# Designing a minibinder against DinB

The target is the damage-inducible protein DinB from Bacillales.

Target sequence: MLTLFRYNWQVREEWFDWCEGVPDEDFTRERIGGVGSFLRTLWYIVDSEYSWIRATVEEPDVQLPFERYQTLSQVRALSNTCHHEICPVIEQWTPDMDSKKVHASWRPGETFSSEQVFRHVIAHEIHHMGQLSIWARDIGREPVSANLLDRSLG

Starting binder sequence: GKKEKKALAKELKKILKAYEKKNKNVPKGFNNYADDVAKRLEIAAENDGDSEADKKKREKAYVEASVLLQFLAALGAISYEQADEYEEILKSN

Predicted starting complex, target first:
């Protein structure tokens, strides 16, 4: 599992770098699919990861309002802030933790395993990166590479 | 100015320490957030020249400090009104 988180984190940093060359109009434009734009999708990836990983360690949910993170720089800074907190949780994970029960306040009455949540977070980000790749081609740009095999992951 | 920015970091540290004493459910490393704001302000002060490299480092540091303030408001440690007031101090010369 840790290798796929490291894949996601590397690819996310590359998408942040890639977006620095994108005109603001294209970056914020509402598009068909996903959660609507490059900006909102990157924010949603960060917000979703943060909320779920905090739930695995029984921390209260924190609302990260999209309206407060309206630029690439702000979302990138948010990603770094959240990562500083959640990275040790993921890196200190052991197989003994796989069966630990997870409750999320936004999913009342549901119980998940920590393994399900970690796999969900991994898959969720990969899915949304696929959306970014489609929109990259819509604006005539080569997307960030999805290749895992050429990466140093640890 | 510069003195107001340093006073901000000290005030924030007092606020976060008081908040942590009253609230057991803070994130690990919560006490470091005030120091992190202070570090960003020091980076901005160290990169005070007119070069494009200095301008980029200074702006990055101010954005990172601003996001930390918004994040602390999201945690409930300060109000959003306080975060906005502190951000105006960050923008001030």
């Amino acid at each position: 599992m840790l290798t796929l988180f490291r894949y996601n984190w590397q690819v996310r940093e590359e998408w942040f770098d890639w977006c620095e060359g994108v005109p603001d109009e294209d970056f914020t434009r509402e598009r068909i699919g996903g959660v609507g734009s490059f900006l909102r999708t990157l924010w949603y990836i960060v917000d979703s990861e943060y909320s779920w990983i905090r739930a695995t360690v029984e921390e209260p949910d924190v609302q990260l309002p999209f309206e407060r993170y309206q630029t690439l720089s702000q979302v990138r800074a948010l990603s770094n802030t959240c990562h500083h907190e959640i990275c040790p949780v993921i890196e200190q994970w052991t197989p003994d933790m796989d069966s630990k029960k997870v409750h999320a306040s936004w999913r009342p009455g549901e119980t998940f395993s920590s393994e399900q949540v970690f796999r969900h977070v991994i898959a969720h980000e990969i899915h949304h990166m696929g959306q970014l790749s489609i929109w990259a081609r819509d604006i005539g740009r080569e997307p960030v590479s999805a290749n895992l095999l050429d990466r140093s992951l640890g | 100015g510069k003195k107001e920015k340093k006073a901000l970091a000290k005030e924030l540290k007092k606020i976060l320490k008081a908040y942590e004493k009253k609230n057991k459910n803070v994130p690990k490393g919560f006490n470091n957030y005030a120091d992190d704001v202070a570090k960003r302000l020091e980076i901005a002060a160290e990169n005070d020249g007119d070069s494009e490299a200095d301008k980029k480092k200074r702006e990055k540091a101010y954005v990172e400090a601003s996001v930390l303030l918004q994040f602390l408001a999201a945690l409930g440690a300060i109000s959003y009104e306080q975060a906005d007031e502190y951000e105006e101090i960050l923008k001030s010369n």

Every structure and binding outcome here comes from computation, not from measurement.

## Around target R68 and Y69

Will the target be bound less tightly after Q to A at position 70 of the binder? Yes, predicted binding is weaker than for the template, meaning the best design so far, here the starting one. Binder Q70, in helix 3, hydrogen-bonds to target R68 and rests against both R68 and Y69. Alanine only grazes Y69, and its short, nonpolar side chain cannot replace the bond, which probably explains the drop.

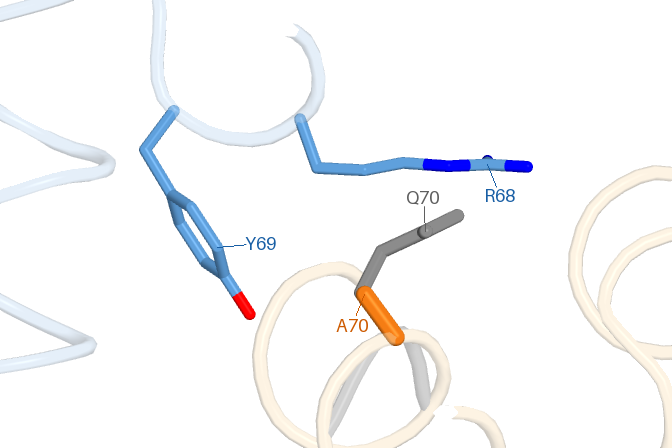
Q to A at position 70 beside target R68 and Y69, with the old side chain gray, the new one orange and target residues blue. Dashes in these pictures mark polar contacts in a single prediction; the discussion ignores those that don't recur across predictions.

Does Q to A at position 70, together with Q to E at position 82, do anything to binding? Yes, it weakens predicted binding. Binder A70 again gives up the hydrogen bond to target R68. Position 82, in binder helix 4, makes no lasting contact with either side chain, so the alanine is the likely cause.

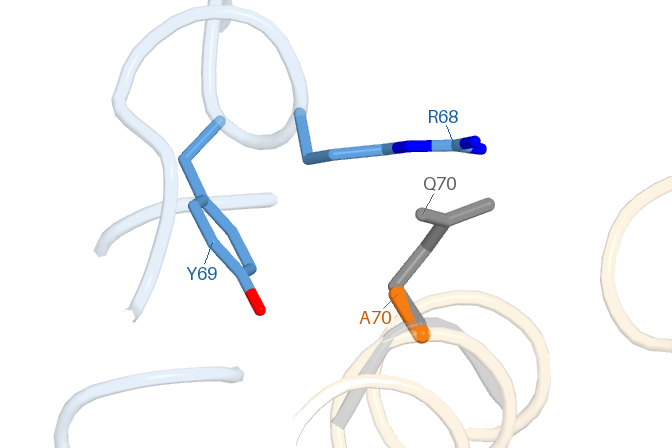
Q to A at position 70, with target R68 and Y69.

Is D to Y at position 84 a help, a hindrance or neither? A hindrance, by prediction. Binder D84, in helix 4, forms a salt bridge with target R68. Tyrosine is larger but uncharged and finds no stable partner, suggesting that the negative charge is what serves this template.

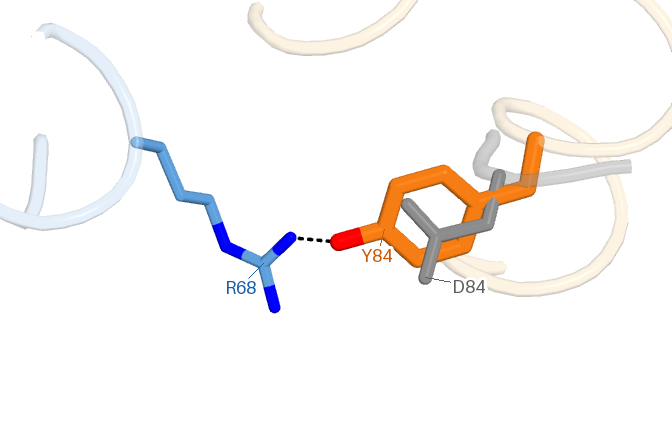
D to Y at position 84, with target R68.

## The target helix around A77, and its R68 flank

How does the mutant with V to W at position 67 and Q to L at position 70 fare against the template? Far worse in the prediction, which cannot place it on the target with confidence. In the template, binder V67 of helix 3 nestles among target Y69, Q74, A77 and L78. Tryptophan may be too bulky for that space, and leucine cannot make glutamine's hydrogen bond to target R68. Neither substitution is tested alone, so the blame cannot be divided.

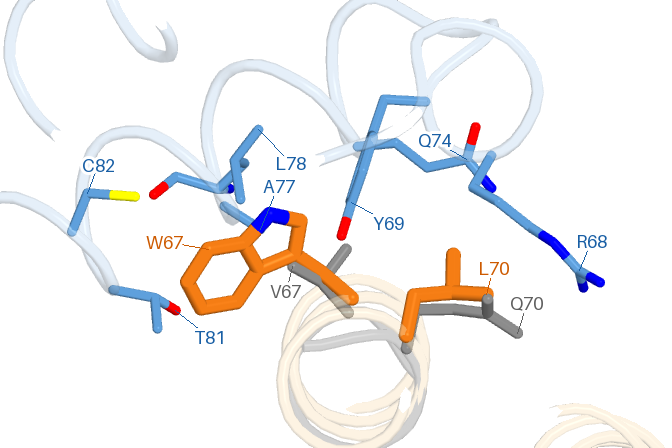
V to W at position 67 and Q to L at position 70, laid onto the template's pose near target R68, Y69, Q74, A77 and L78.

What is the impact of E to L at position 64 with D to T at position 84? Strongly negative for predicted binding. In binder helix 3, E64 only brushes target A77, whereas leucine settles against it. Threonine, however, loses the salt bridge from binder D84 to target R68. That loss plausibly contributes, as with tyrosine, though the leucine may carry a cost of its own.

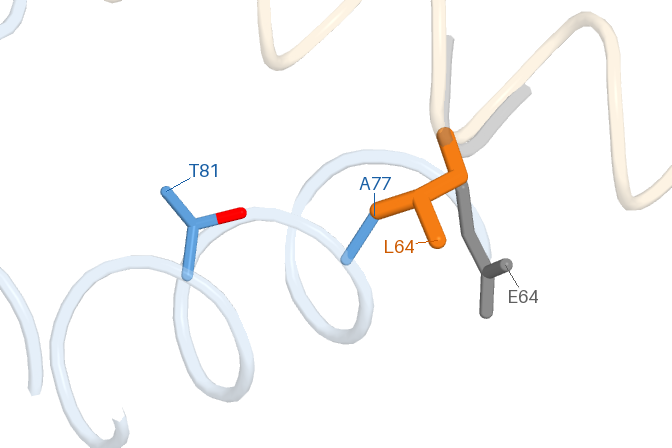
E to L at position 64, with target A77 and T81.

Will the target be held less tightly after A to L at position 83? Yes, predicted binding is far weaker. Binder A83, in helix 4, has no regular contact with the target. Leucine just reaches target R68, and the hydrogen bond from binder Q70 to that arginine disappears. The extra bulk may disturb its neighbours in this template while offering little in return.

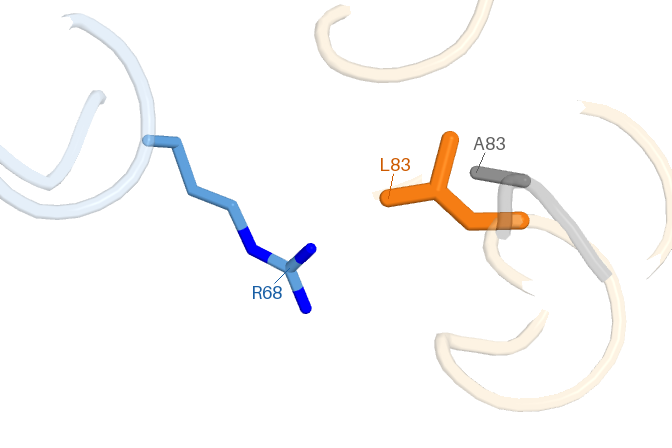
A to L at position 83, with target R68.

## Around target Y50, T81 and E85

Does E to M at position 64, combined with F to Q at position 71, change binding at all? Yes, it weakens predicted binding greatly. Binder F71, in helix 3, lays its ring against target Y50, L64 and T81. Glutamine instead touches target L78 and hydrogen-bonds to T81. Binder M64 lies against target A77 and N80, where glutamate only skimmed A77, and binder L68 now meets target T81. These additions probably cannot replace a buried aromatic ring, although the effects of the two substitutions are not separated.

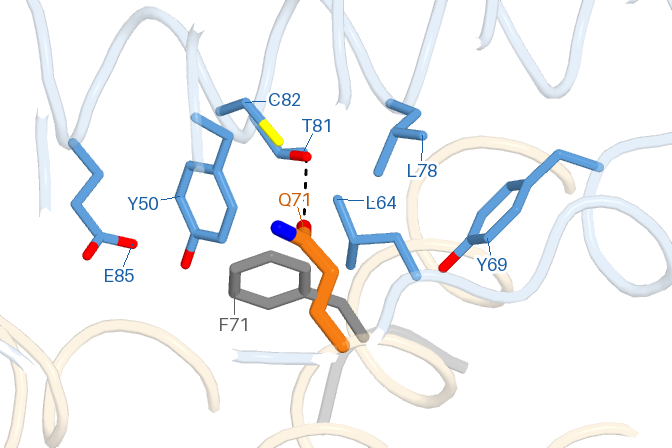
F to Q at position 71, with target residues including Y50, L64, L78 and T81.

What is the verdict on L to K at position 75: help, hindrance or neither? A help to predicted binding, and this mutant becomes the template. Binder L75, in helix 3, leans on target V62. Lysine keeps that contact and adds a hydrogen bond to target Y50 and a salt bridge to target E85. Its long carbon chain and charged tip seem to suit this partly nonpolar, partly polar patch. The gains apparently outweigh both the nearby positive charge of target R54 and the loss of contact between binder F71 and target L64.

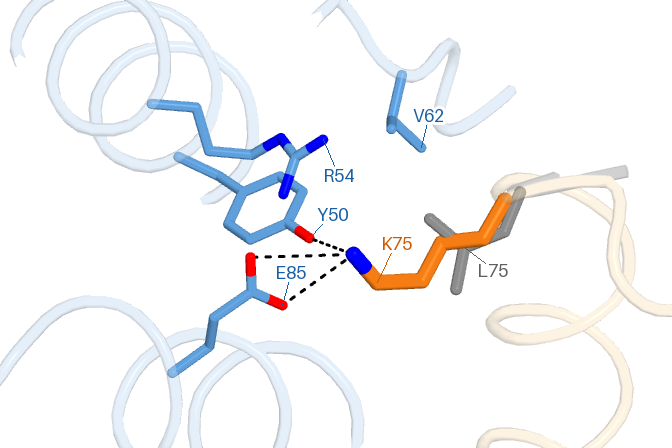
L to K at position 75, with target Y50, R54, V62 and E85.

## The flanks at target E85 and R68

How does the mutant with G to S at position 29 and A to L at position 83 compare with the K75 template? It is predicted to fare far worse. Neither original residue has a lasting target contact. Binder S29, in helix 2, now grazes target E85, and L83 grazes target R68. Hydrogen bonds appear from binder Y33 to target E85 and from binder Q70 to target Y69, and binder F71 regains target L64. Against that, target R68 loses its bond to binder Q70 and its contact with binder Y80, while binder V67 parts from target Q74. Disruption around R68 is again a plausible cause.

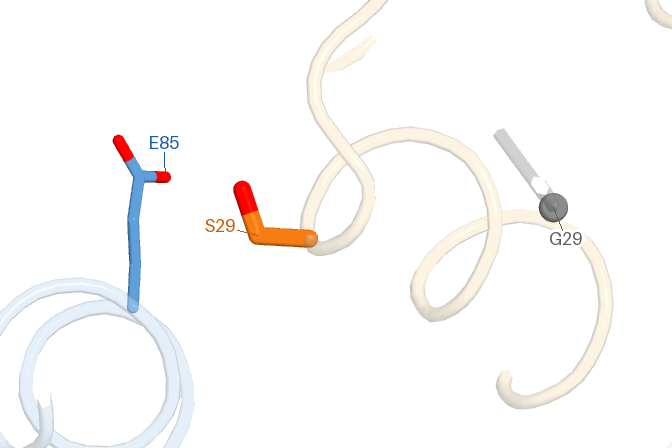
G to S at position 29 near target E85, with the old binder laid onto the new pose.

How would you describe the impact of A to L at position 83 alone on this template? Strongly negative, according to the prediction. Leucine makes only a glancing contact with target R68, which loses both its hydrogen bond to binder Q70 and its salt bridge to binder D84. The leucine is therefore enough to cause a large drop without the serine.

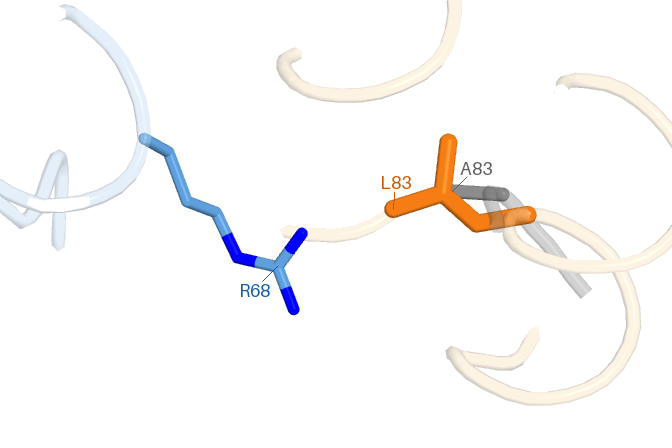
A to L at position 83, beside target R68.

Will the target be bound less tightly after I to A at position 43 together with A to L at position 83? No, it is predicted to be bound more tightly, and both substitutions join K75 in the template. Position 43, in binder helix 2, has no persistent target contact before or after. Binder L83 still only brushes target R68, and the bonds from binder Q70 and D84 to that arginine are still lost. Elsewhere, however, binder P27 gains contact with target E85 and P88, and binder F30 with target H84.

This mutant differs from the previous one only at position 43, so that alanine accounts for the reversal when L83 is present. A smaller side chain may let the binder settle differently on the target, but the contacts do not show how, and A43 is not tested without L83.

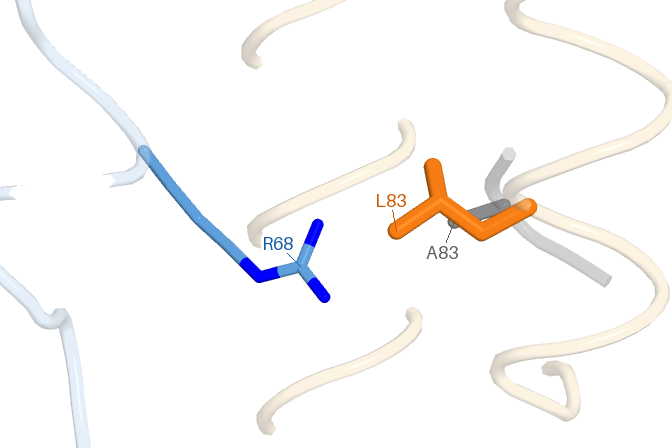
A to L at position 83 in the mutant that also carries A43, with target R68.

## The charged surface at target R54, E59 and E85

Does Y to M at position 33, along with K to E at position 75, do anything to binding? Yes, it sharply weakens predicted binding. Binder Y33, in helix 2, covers target N80, T81 and H84, and methionine lets go of N80. Binder E75 forms a salt bridge with target R54, but gives up lysine's contacts with target Y50 and V62 and puts a negative charge beside target E85. New contacts join binder F30 to target T81, binder Q70 to target Y69 and binder E87 to target R68, without making up the difference. The charge reversal is a likely contributor, though the methionine may share the blame.

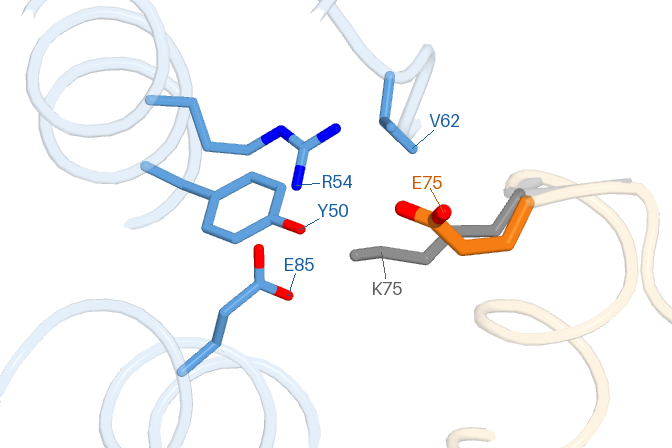
K to E at position 75, with target Y50, R54, V62 and E85.

Would you call N to K at position 23 a help, a hindrance or neither? Neither, really: predicted binding is about the same, and the template keeps N23. This binder loop residue has no settled target contact. Lysine reaches target E59 to form a salt bridge, but also approaches the positive target R54. Attraction and repulsion may cancel, or a salt bridge from a loop may simply be worth little.

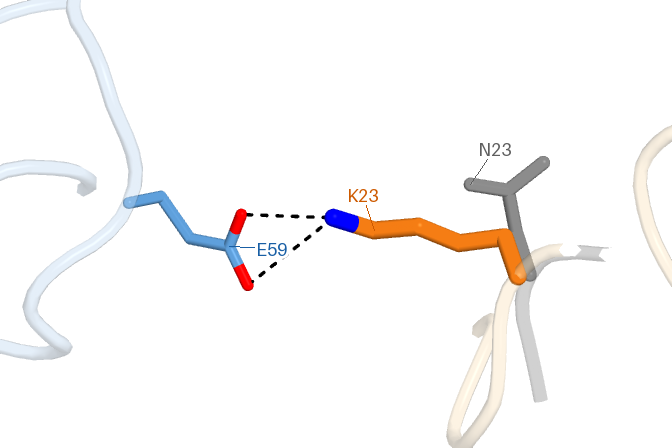
N to K at position 23, with target E59.

## Binder helix 3 across target Y69 and Y50

How does Q to A at position 70 fare on the present template? About equally in predicted binding, so Q70 stays. Here binder Q70 only skims target R68 and Y69, and alanine does the same, while binder E87 gains a salt bridge to R68. The hydrogen bond that this substitution removes from the starting design is already absent, which probably explains why it now costs so little.

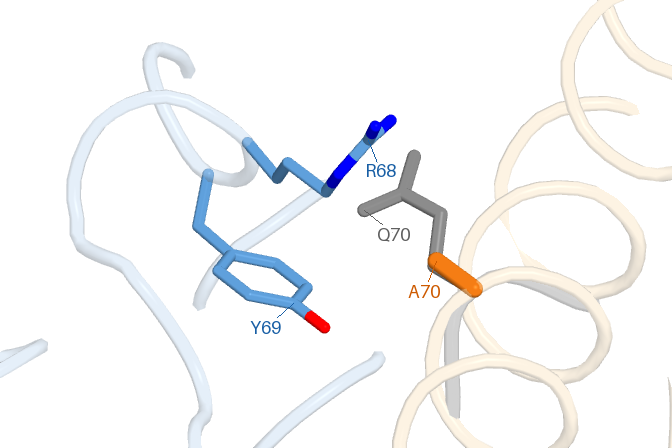
Q to A at position 70, next to target R68 and Y69.

What impact do F to Y at position 71 and K to R at position 75 have together? A negative one on predicted binding, leaving the template unchanged. Binder Y71 keeps the ring's contacts with target Y50 and T81 and adds hydrogen bonds to target Y50 and E85. Binder R75 repeats lysine's interactions with target Y50, V62 and E85, still close to R54, and binder Q70 gains a hydrogen bond to target Y69. These contacts do not explain the decline. Burying a hydroxyl or fitting the larger arginine might cost more than the new bonds return.

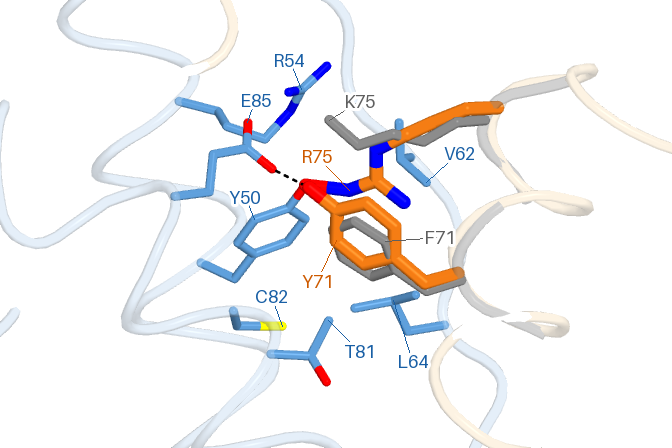
F to Y at position 71 and K to R at position 75, with target residues including Y50, R54, V62, T81 and E85.

## The whole interface

The best design overall carries I to A at position 43, L to K at position 75 and A to L at position 83. Its predicted binding is far better than the starting design's, and its interface is modelled with confidence.

Final binder sequence: GKKEKKALAKELKKILKAYEKKNKNVPKGFNNYADDVAKRLEAAAENDGDSEADKKKREKAYVEASVLLQFLAAKGAISYEQLDEYEEILKSN

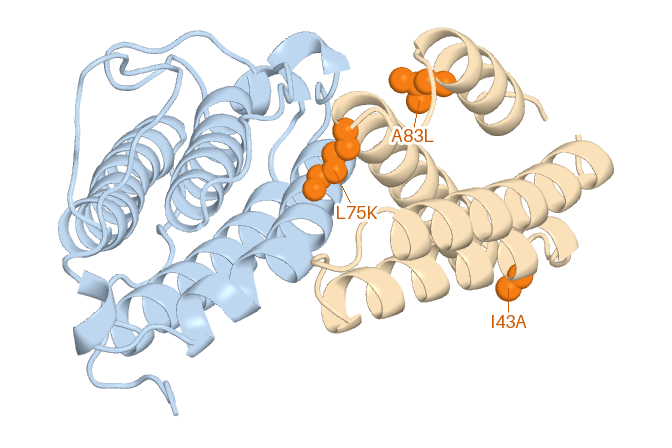
The final complex, with the target pale blue, the binder pale orange and the side chains that differ from the start as orange spheres.

The predictions favor a nonpolar core on binder helix 3: V63 against target S73 and Q74, a compact V67 among target Y69, Q74, A77 and L78, and an aromatic F71 on target Y50 and T81. Beside that core they favor lysine at binder position 75, which reaches target V62, Y50 and E85 at once. The rings of binder P27, F30 and Y33 extend the interface along the target helix from N80 to P88, while binder Y80 rests on target R68.

Other preferences depend on context. A hydrogen-bonding glutamine at binder position 70 and an acidic residue at 84 are favored while they engage target R68, though the best design does without those bonds. Leucine at binder position 83 is favored only alongside alanine at 43.

The predictions argue against L83 without that partner. Less certainly, because each comes paired with another substitution, they also argue against a bulky residue at binder position 67, glutamine or tyrosine at 71, glutamate or arginine at 75, leucine or methionine at 64, and methionine at 33.